# Designing a minibinder against a Filarioidea FERM domain protein

The target is a FERM domain-containing protein from Filarioidea, and the sequence shown may be just one domain of it. The site combines two helices, the edge of a β-sheet and the adjoining loops.

Target sequence: MQQHNVNQIDARAYFLEILEKWPNFGTTFFFVHNVVDGNEQTGECLLAVNKHGIKVITVKDREEILKIALTEIISTNRYSTQQGVFLDIKVGNQYRNRNITICTEQGTEISRLLGQYIYVDSENRAFITGIEQQELRI

The starting design is a 90-residue minibinder: MLTKEELLKLFMDILVEVYTEQVESTLEASGDGKSGSVILHNFGPDLKNPVVFKSKKGKRLTRKEIKKELEKLAEENKDIFEEIADEYLQ

This is the structural model for those sequences.
Amino acid sequence: MQQHNVNQIDARAYFLEILEKWPNFGTTFFFVHNVVDGNEQTGECLLAVNKHGIKVITVKDREEILKIALTEIISTNRYSTQQGVFLDIKVGNQYRNRNITICTEQGTEISRLLGQYIYVDSENRAFITGIEQQELRI
Amino acid sequence: MLTKEELLKLFMDILVEVYTEQVESTLEASGDGKSGSVILHNFGPDLKNPVVFKSKKGKRLTRKEIKKELEKLAEENKDIFEEIADEYLQ
Repeated sequence: MQQHNVNQIDARAYFLEILEKWPNFGTTFFFVHNVVDGNEQTGECLLAVNKHGIKVITVKDREEILKIALTEIISTNRYSTQQGVFLDIKVGNQYRNRNITICTEQGTEISRLLGQYIYVDSENRAFITGIEQQELRI
Repeated sequence: MLTKEELLKLFMDILVEVYTEQVESTLEASGDGKSGSVILHNFGPDLKNPVVFKSKKGKRLTRKEIKKELEKLAEENKDIFEEIADEYLQ
């Protein structure tokens, strides 16, 4: 094996380990038109999605106004009305829950990404502790 | 042993490649003709200057367009890669 090729492999691995330590690495951001959470309605926001859950961040001030852990997500539902295209995310537990309503045309992508993270998380928990998946309405 | 310039190019190319894949996979069209957005976090540990990619109504960004924009951003943030290269060479 040539020394130059080994050095490139080592340097690549070094860099990738650094990237994985960045708090926002692996986070996908979606621009959304509107977020409704109970009586609070926020205009244009960023929806951040990663393996830990979701966050809502204002576009104007870059401030986090909502944070939902992956384990708090019960279900998602996409629908259209004459007012637009929406994604509802039901969050909480079996005793207390609420819907967060997001006005977005990317509801399919968001639901798919969340579903992938929830599935992976549930398999890891099932391997260790046998935890049931909540997104599938078990 | 790789030079600092070789490391810099390698690190920038890696990040561009990773983010190109992430943006491309997320921008797979919704299919209804409406515009959408994908925003990556900044080149670094903090979300200070998010990168915005938007799909346009009736036209999807190509991989080439995404990569070219990310290469520009990597160059604009070259100092981050230089710091990592300097640490590696120590």

Structures and binding changes alike are computed predictions, and none has been measured. Each variant is built on, and compared with, the best design so far, called the template.

## Ile14Thr + Lys34Glu + Ser37Met

What do a smaller helix residue, a reversed loop charge and a longer strand residue do together?

They are predicted to strengthen binding, and this variant becomes the template. Thr14 keeps isoleucine's contacts with target Arg12 and Phe15 and adds Leu16, so a compact, partly polar residue may suit this mixed surface. Glu34 only grazes target Glu109, while Met37 retains the backbone hydrogen bond to target Gln106. No single mutation can take the credit.

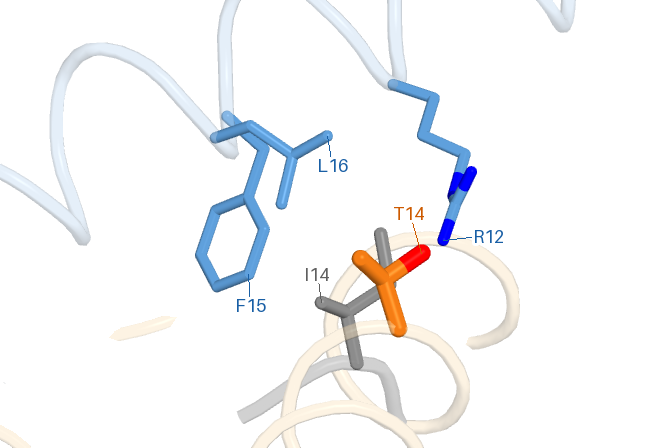
Ile14Thr beside target Arg12, Phe15 and Leu16, with the old side chain gray, the new one orange and target residues blue. These views use one predicted model apiece and draw its polar contacts as dashes; some don't hold up in repeat predictions, and the text doesn't count them.

## Leu15Arg + Gln22Arg

How do two arginines fare in the binder's first helix?

The pair is expected to reduce affinity sharply, so the template stays. Leu15 lies against target Phe15 and Trp22, whereas Arg15 trades Trp22 for Leu19. Arg22 leaves target Phe25 to hydrogen-bond with the Gly26 backbone. Placing charge among these hydrophobic side chains is probably costly.

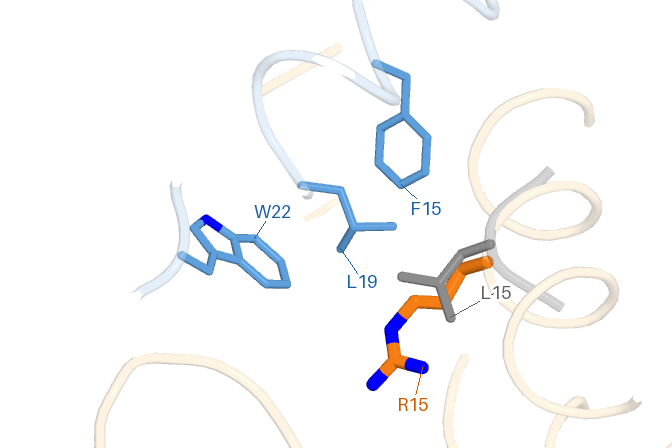
Leu15Arg with target Phe15, Leu19 and Trp22.

## Tyr19Lys + His41Phe + Ala85Val

What follows from changing both helices and the first strand?

Predicted binding weakens, and the variant is dropped. Tyr19 rests on target Leu19 and Phe25, but Lys19 merely skims Phe25 and Gly26, perhaps for want of a broad ring. Phe41 gives up histidine's packing against target Asn24 and Phe29. Position 85 has no lasting target contact either way.

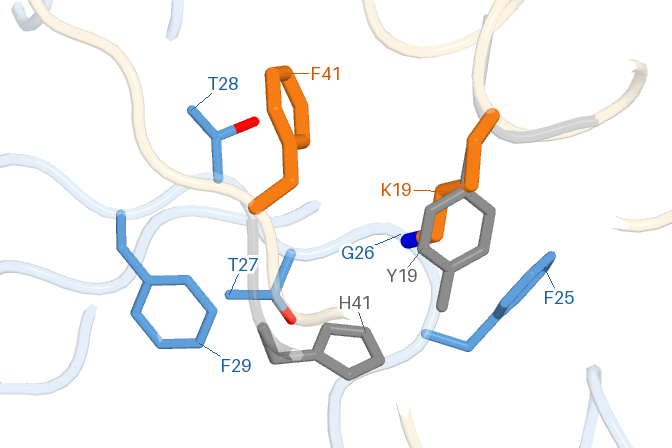
His41Phe and Tyr19Lys near target residues Phe25 through Phe29, with the old binder laid onto the new pose.

## Leu15Pro + Ile39Tyr + Tyr88Leu

What happens with a helical proline, a ring added to the strand and a ring removed near the C-terminus?

Binding is predicted to weaken greatly, leaving the template unchanged. Pro15 loses target Trp22 and may distort its helix, since proline cannot donate a backbone hydrogen bond. Ile39 pairs backbone to backbone with target Phe29 and touches Phe29, Phe30 and Phe31; Tyr39 keeps only Phe30. Leu88 still meets target Ala11 and Tyr14, making the other two mutations likelier causes.

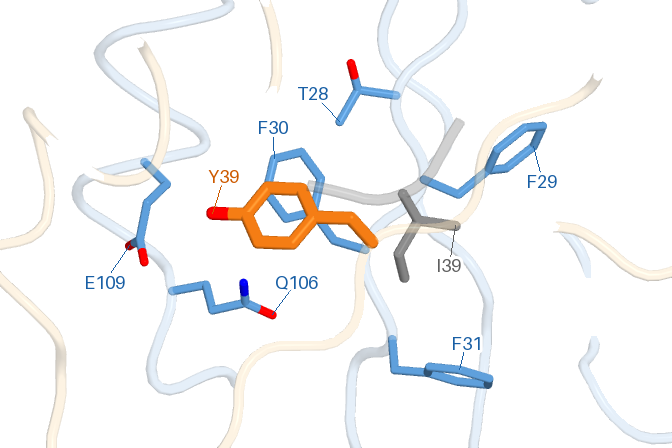
Ile39Tyr with target Thr28 through Phe31, Gln106 and Glu109.

## Gly33Lys + His41Val

What if a loop glycine grows and the strand histidine shrinks?

A large loss of affinity is expected, and neither mutation is kept. Gly33's backbone hydrogen bond to target Glu109 disappears, possibly because the loop needs glycine's flexibility. Val41 loses histidine's contacts with target Asn24 and Phe29 and forms no stable replacements.

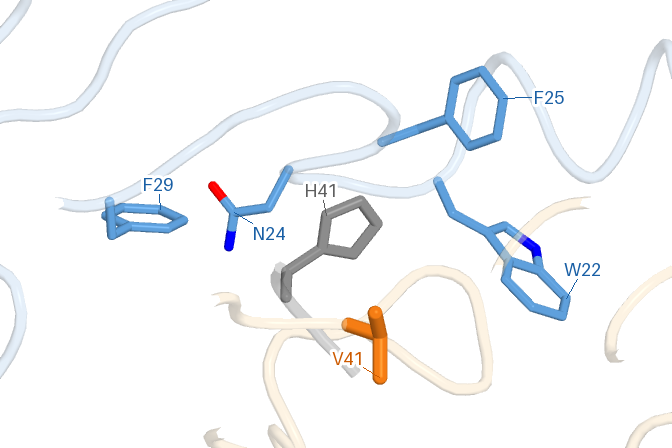
His41Val with target Trp22, Asn24, Phe25 and Phe29.

## Met1His + Gln22Ile

What comes of a new first residue and a nonpolar position 22?

Predicted affinity is essentially unchanged, and the template is retained. Both methionine and histidine only brush target Asn7. Ile22 preserves glutamine's contact with target Phe25 and adds Gly26, suggesting that the amide is dispensable here.

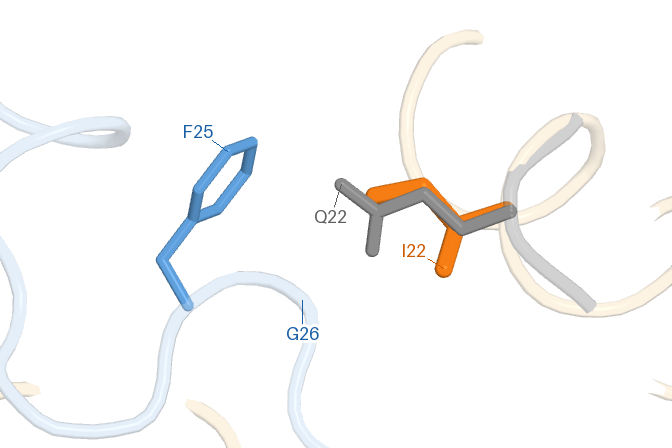
Gln22Ile with target Phe25 and Gly26.

## Leu7Lys + Leu40Lys + Phe43Tyr

How does the design respond to two lysines and an added hydroxyl?

The variant is predicted to weaken binding severely and is set aside. It yields no reliable bound structure, so its contacts cannot be read. In the template, Phe43 sits against target Trp22, while Leu7 lightly touches target Ala11 and Leu40 skims Thr27 and Phe29. Charging the two leucine positions might disturb the binder's own fold.

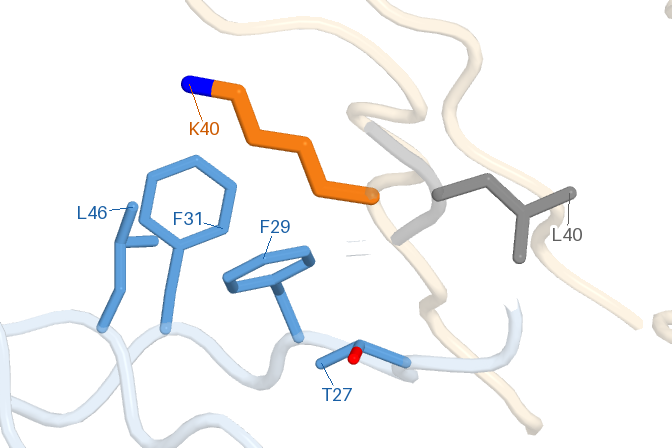
Leu40Lys with target Thr27, Phe29, Phe31 and Leu46.

## Glu6Met + Val18Asn + Asp46Lys

What is the effect of replacing two acids and a helix valine?

This combination is expected to reduce affinity and is not carried forward. Val18 touches target Leu19 and Phe25, but Asn18 holds only Phe25, and its polar amide is probably a poor match for that greasy patch. Position 6 remains at the fringe of target His4, and position 46 has no consistent partner.

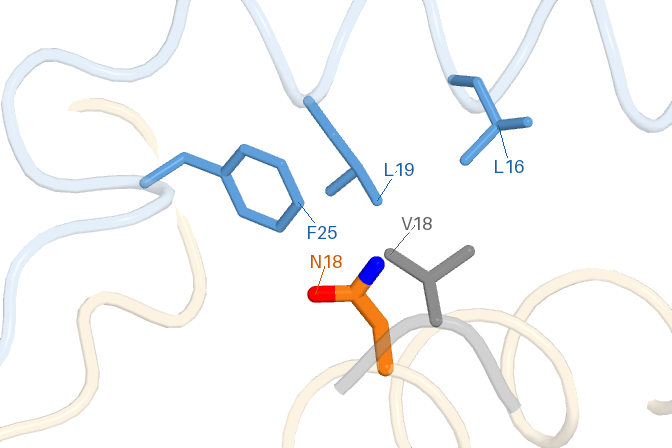
Val18Asn with target Leu16, Leu19 and Phe25.

## Gly36Gln + Met37Arg + Phe43Leu

What do substitutions at both ends of the first strand bring?

They bring weaker predicted binding, so the template stands. Arg37 loses methionine's backbone hydrogen bond to target Gln106, and Gln36 loses glycine's faint contact with target Glu109. Leu43 still meets target Trp22. The longer polar residues may shift the start of the strand.

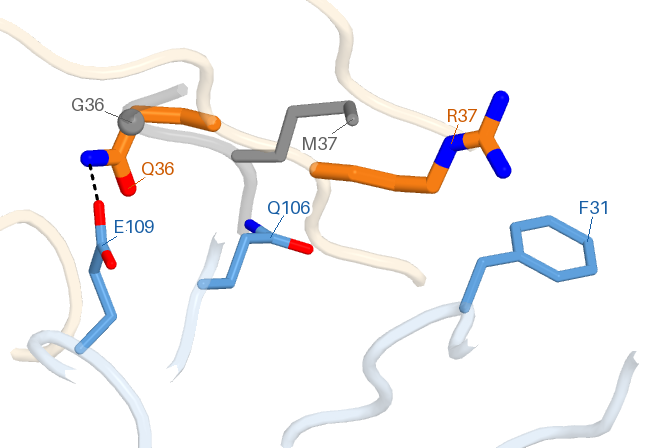
Met37Arg and Gly36Gln with target Phe31, Gln106 and Glu109.

## Pro50Leu + Ile80Leu

What do leucines in the second strand and second helix do?

They are expected to enhance affinity, and both enter the template. Pro50 only grazes target Arg62, whereas Leu50 packs against target Phe29. Leucine offers more hydrophobic reach and a backbone NH, either of which could help. Leu80 meets target Trp22 just as isoleucine does, and the two mutations' shares cannot be separated.

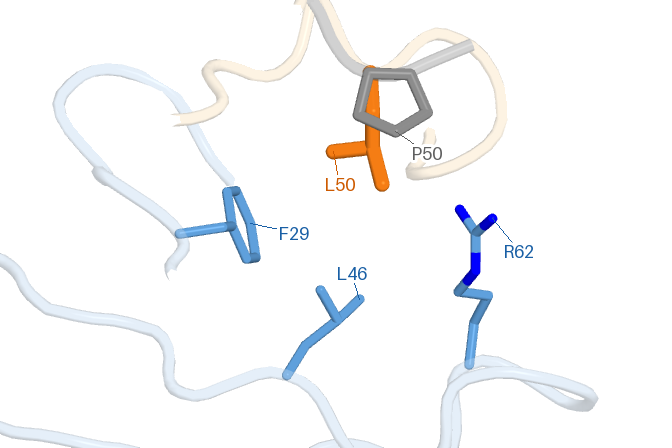
Pro50Leu with target Phe29, Leu46 and Arg62.

## Ala29Ser + Leu40Phe + Gly44Ala

How do three somewhat larger side chains fare?

Binding is predicted to weaken, and the template is kept. In this template's model, Leu40 supplies the backbone pairing with target Phe29. Phe40 maintains it and adds target Phe31, but neighboring Ile39 loses target Thr28 and Phe30, so the ring may displace the strand. Ser29 stays on target Gln116, and Ala44 remains marginal to target Trp22.

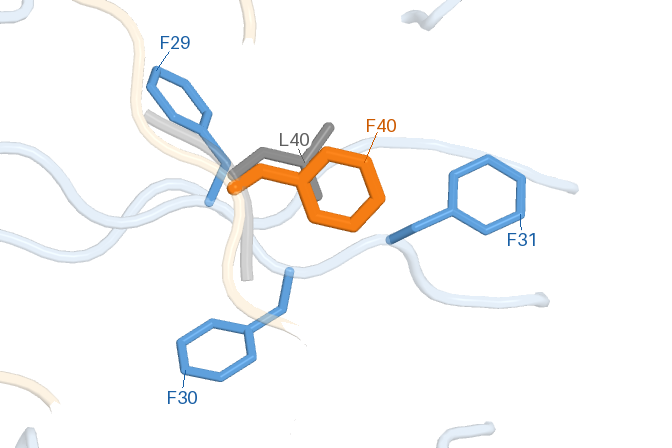
Leu40Phe with target Phe29, Phe30 and Phe31.

## Thr14His + Leu80Val + Phe81His

What results from putting a histidine in each helix and shortening position 80?

Expected affinity falls steeply, and the variant is discarded. His14 loses threonine's hydrogen bond to target Arg12 and its contact with Phe15. Val80 and His81 still touch target Trp22 and Phe15, respectively, though a smaller and a more polar residue may cover these rings less well.

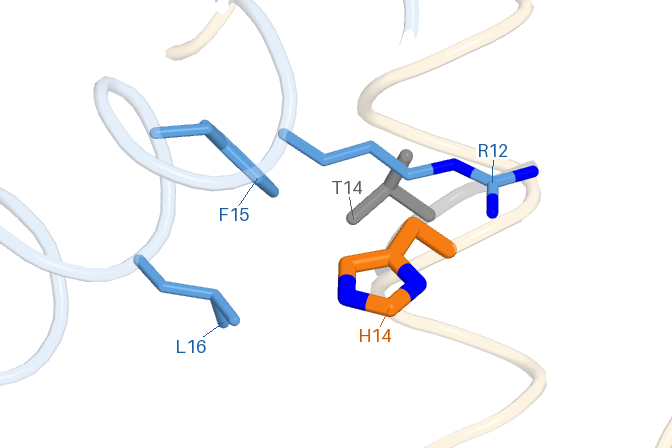
Thr14His with target Arg12, Phe15 and Leu16.

## Glu34Ser + Asn42Arg + Tyr88Ser

What do two serines and a strand arginine change?

They are predicted to weaken binding substantially, and none is adopted. Ser34 exchanges glutamate's salt bridge with target Arg112 for a hydrogen bond to Glu109. Ser88 keeps target Tyr14 but loses Ala11, while Arg42 retains asparagine's contacts with target Asn24 and Phe29. The lost charge pair and the missing tyrosine ring may both contribute.

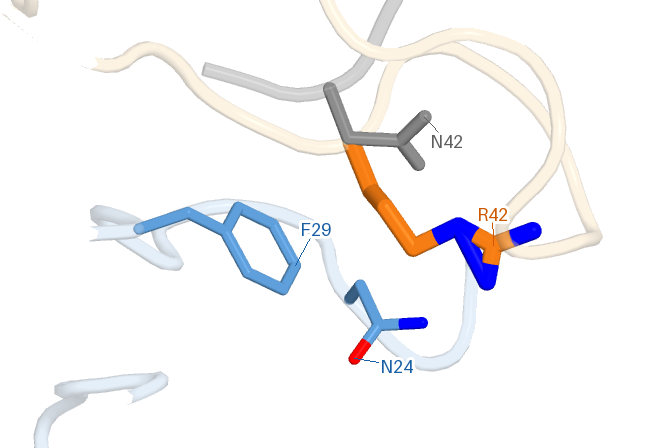
Asn42Arg with target Asn24 and Phe29.

## Ser30Ile + Glu34Asp + Gly36Asp

How does an isoleucine at the first helix's end combine with two loop aspartates?

The set is expected to enhance affinity and becomes the template. Ile30 keeps serine's contact with target Glu109 and adds a backbone hydrogen bond to Arg112. Binder Asp32 gains one to the same arginine, and Ser35 switches its hydrogen bond from target Glu109 to the Glu105 backbone. Asp34 gives up the salt bridge and only skims target Thr108, as Asp36 does Gln106. The benefit may therefore come from a resettled loop.

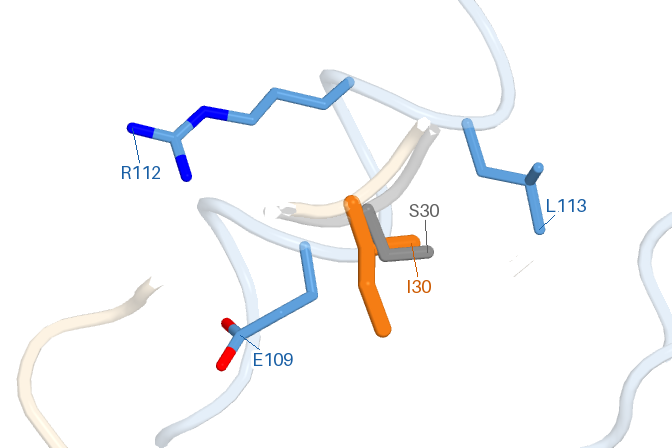
Ser30Ile with target Glu109, Arg112 and Leu113.

## Leu2Tyr + Leu10Gln

What happens when two leucines near the N-terminus are replaced?

Little change in affinity is predicted, so the template remains. Tyr2 keeps target Gln8 and trades Asn7 for Ala11. Gln10 loosens leucine's packing against target Gln8, Ala11 and Arg12. Either this edge is tolerant or the two effects cancel.

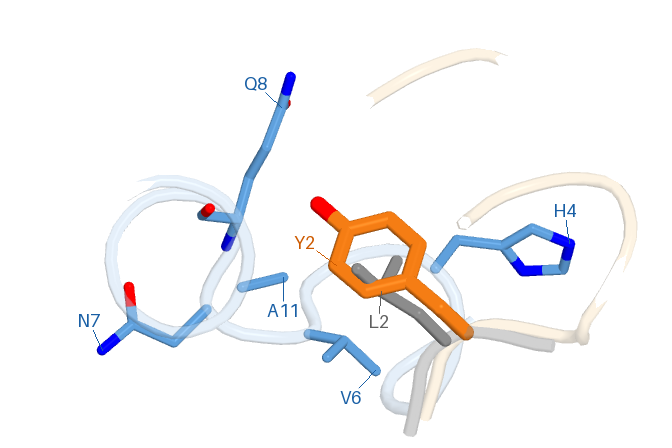
Leu2Tyr with target His4, Val6, Asn7, Gln8 and Ala11.

## Val18Gln + Leu80Val + Tyr88Phe

How does a polar position 18 fare alongside two trimmed residues in the second helix?

Much weaker binding is predicted, and the template holds. Gln18 keeps target Leu19 but leaves Phe25 for Leu16; as with asparagine, an amide seems ill suited here. Val80 still meets target Trp22, and Phe88 target Ala11 and Tyr14. However, both variants containing Leu80Val fare very poorly, so it may share the blame.

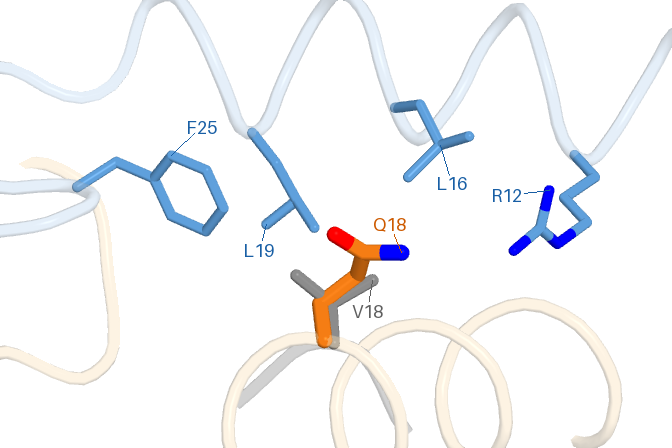
Val18Gln with target Arg12, Leu16, Leu19 and Phe25.

## Thr14Lys + Pro45Trp

What do a helix lysine and a loop tryptophan do?

They are expected to reduce affinity and are left out. Lys14 keeps target Phe15 and Leu16 but loses Arg12, and binder Glu17 loses its salt bridge to that arginine, which could reflect repulsion between like charges. Trp45 turns proline's glancing contact with target Trp22 into real packing, evidently without compensating.

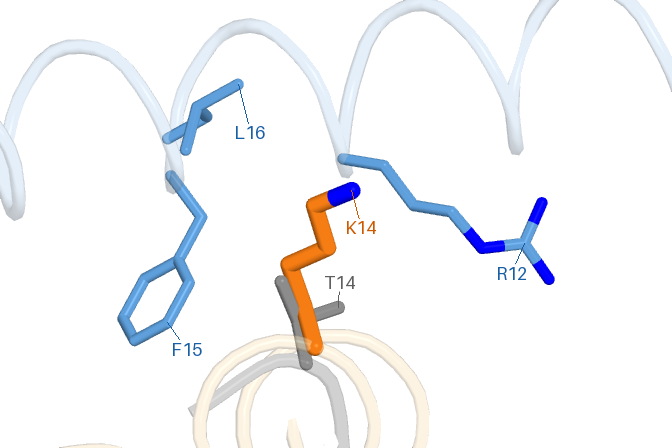
Thr14Lys with target Arg12, Phe15 and Leu16.

## The final design and what the target favors

The best design carries Ile14Thr + Ser30Ile + Lys34Asp + Gly36Asp + Ser37Met + Pro50Leu + Ile80Leu. It is predicted to bind far more strongly than the starting design, with a confidently modelled interface.

Final sequence: MLTKEELLKLFMDTLVEVYTEQVESTLEAIGDGDSDMVILHNFGPDLKNLVVFKSKKGKRLTRKEIKKELEKLAEENKDLFEEIADEYLQ

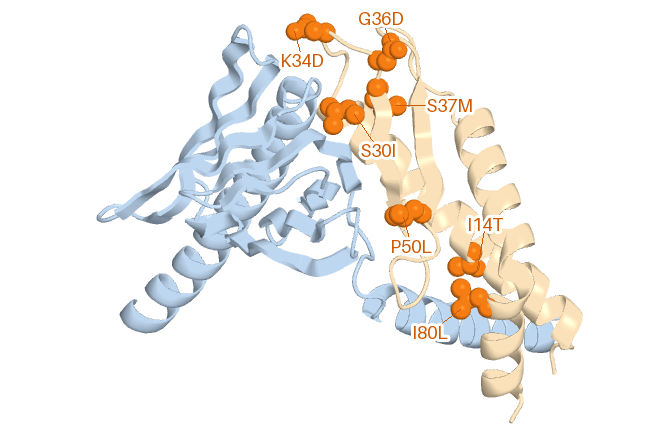
The final complex, with the target pale blue, the binder pale orange and side chains that differ from the start as orange spheres.

Because the mutations come in groups, preferences at single positions are inferences. The predictions favor hydrophobic coverage of target Phe15, Leu19, Trp22 and Phe25, supplied by binder Phe11, Leu15, Val18, Tyr19, Phe43, Leu80, Phe81 and Ile84. Binder Tyr88 extends this to target Ala11 and Tyr14. Beside target Arg12, they favor a compact residue such as threonine at binder position 14, with Glu17 providing a salt bridge.

At the target's sheet edge, they favor a binder strand paired with Phe29, with aliphatic side chains at 39 and 40 and hydrogen-bonding His41 and Asn42. The preceding helix end and loop should offer backbone hydrogen bonds to target Arg112. Binder positions 1, 2, 10 and 22 appear more forgiving.

The predictions argue against charge or proline at binder position 15, amides at 18, lysine at 19, long or bulky side chains at 14, and aromatic rings or charge at 39 and 40.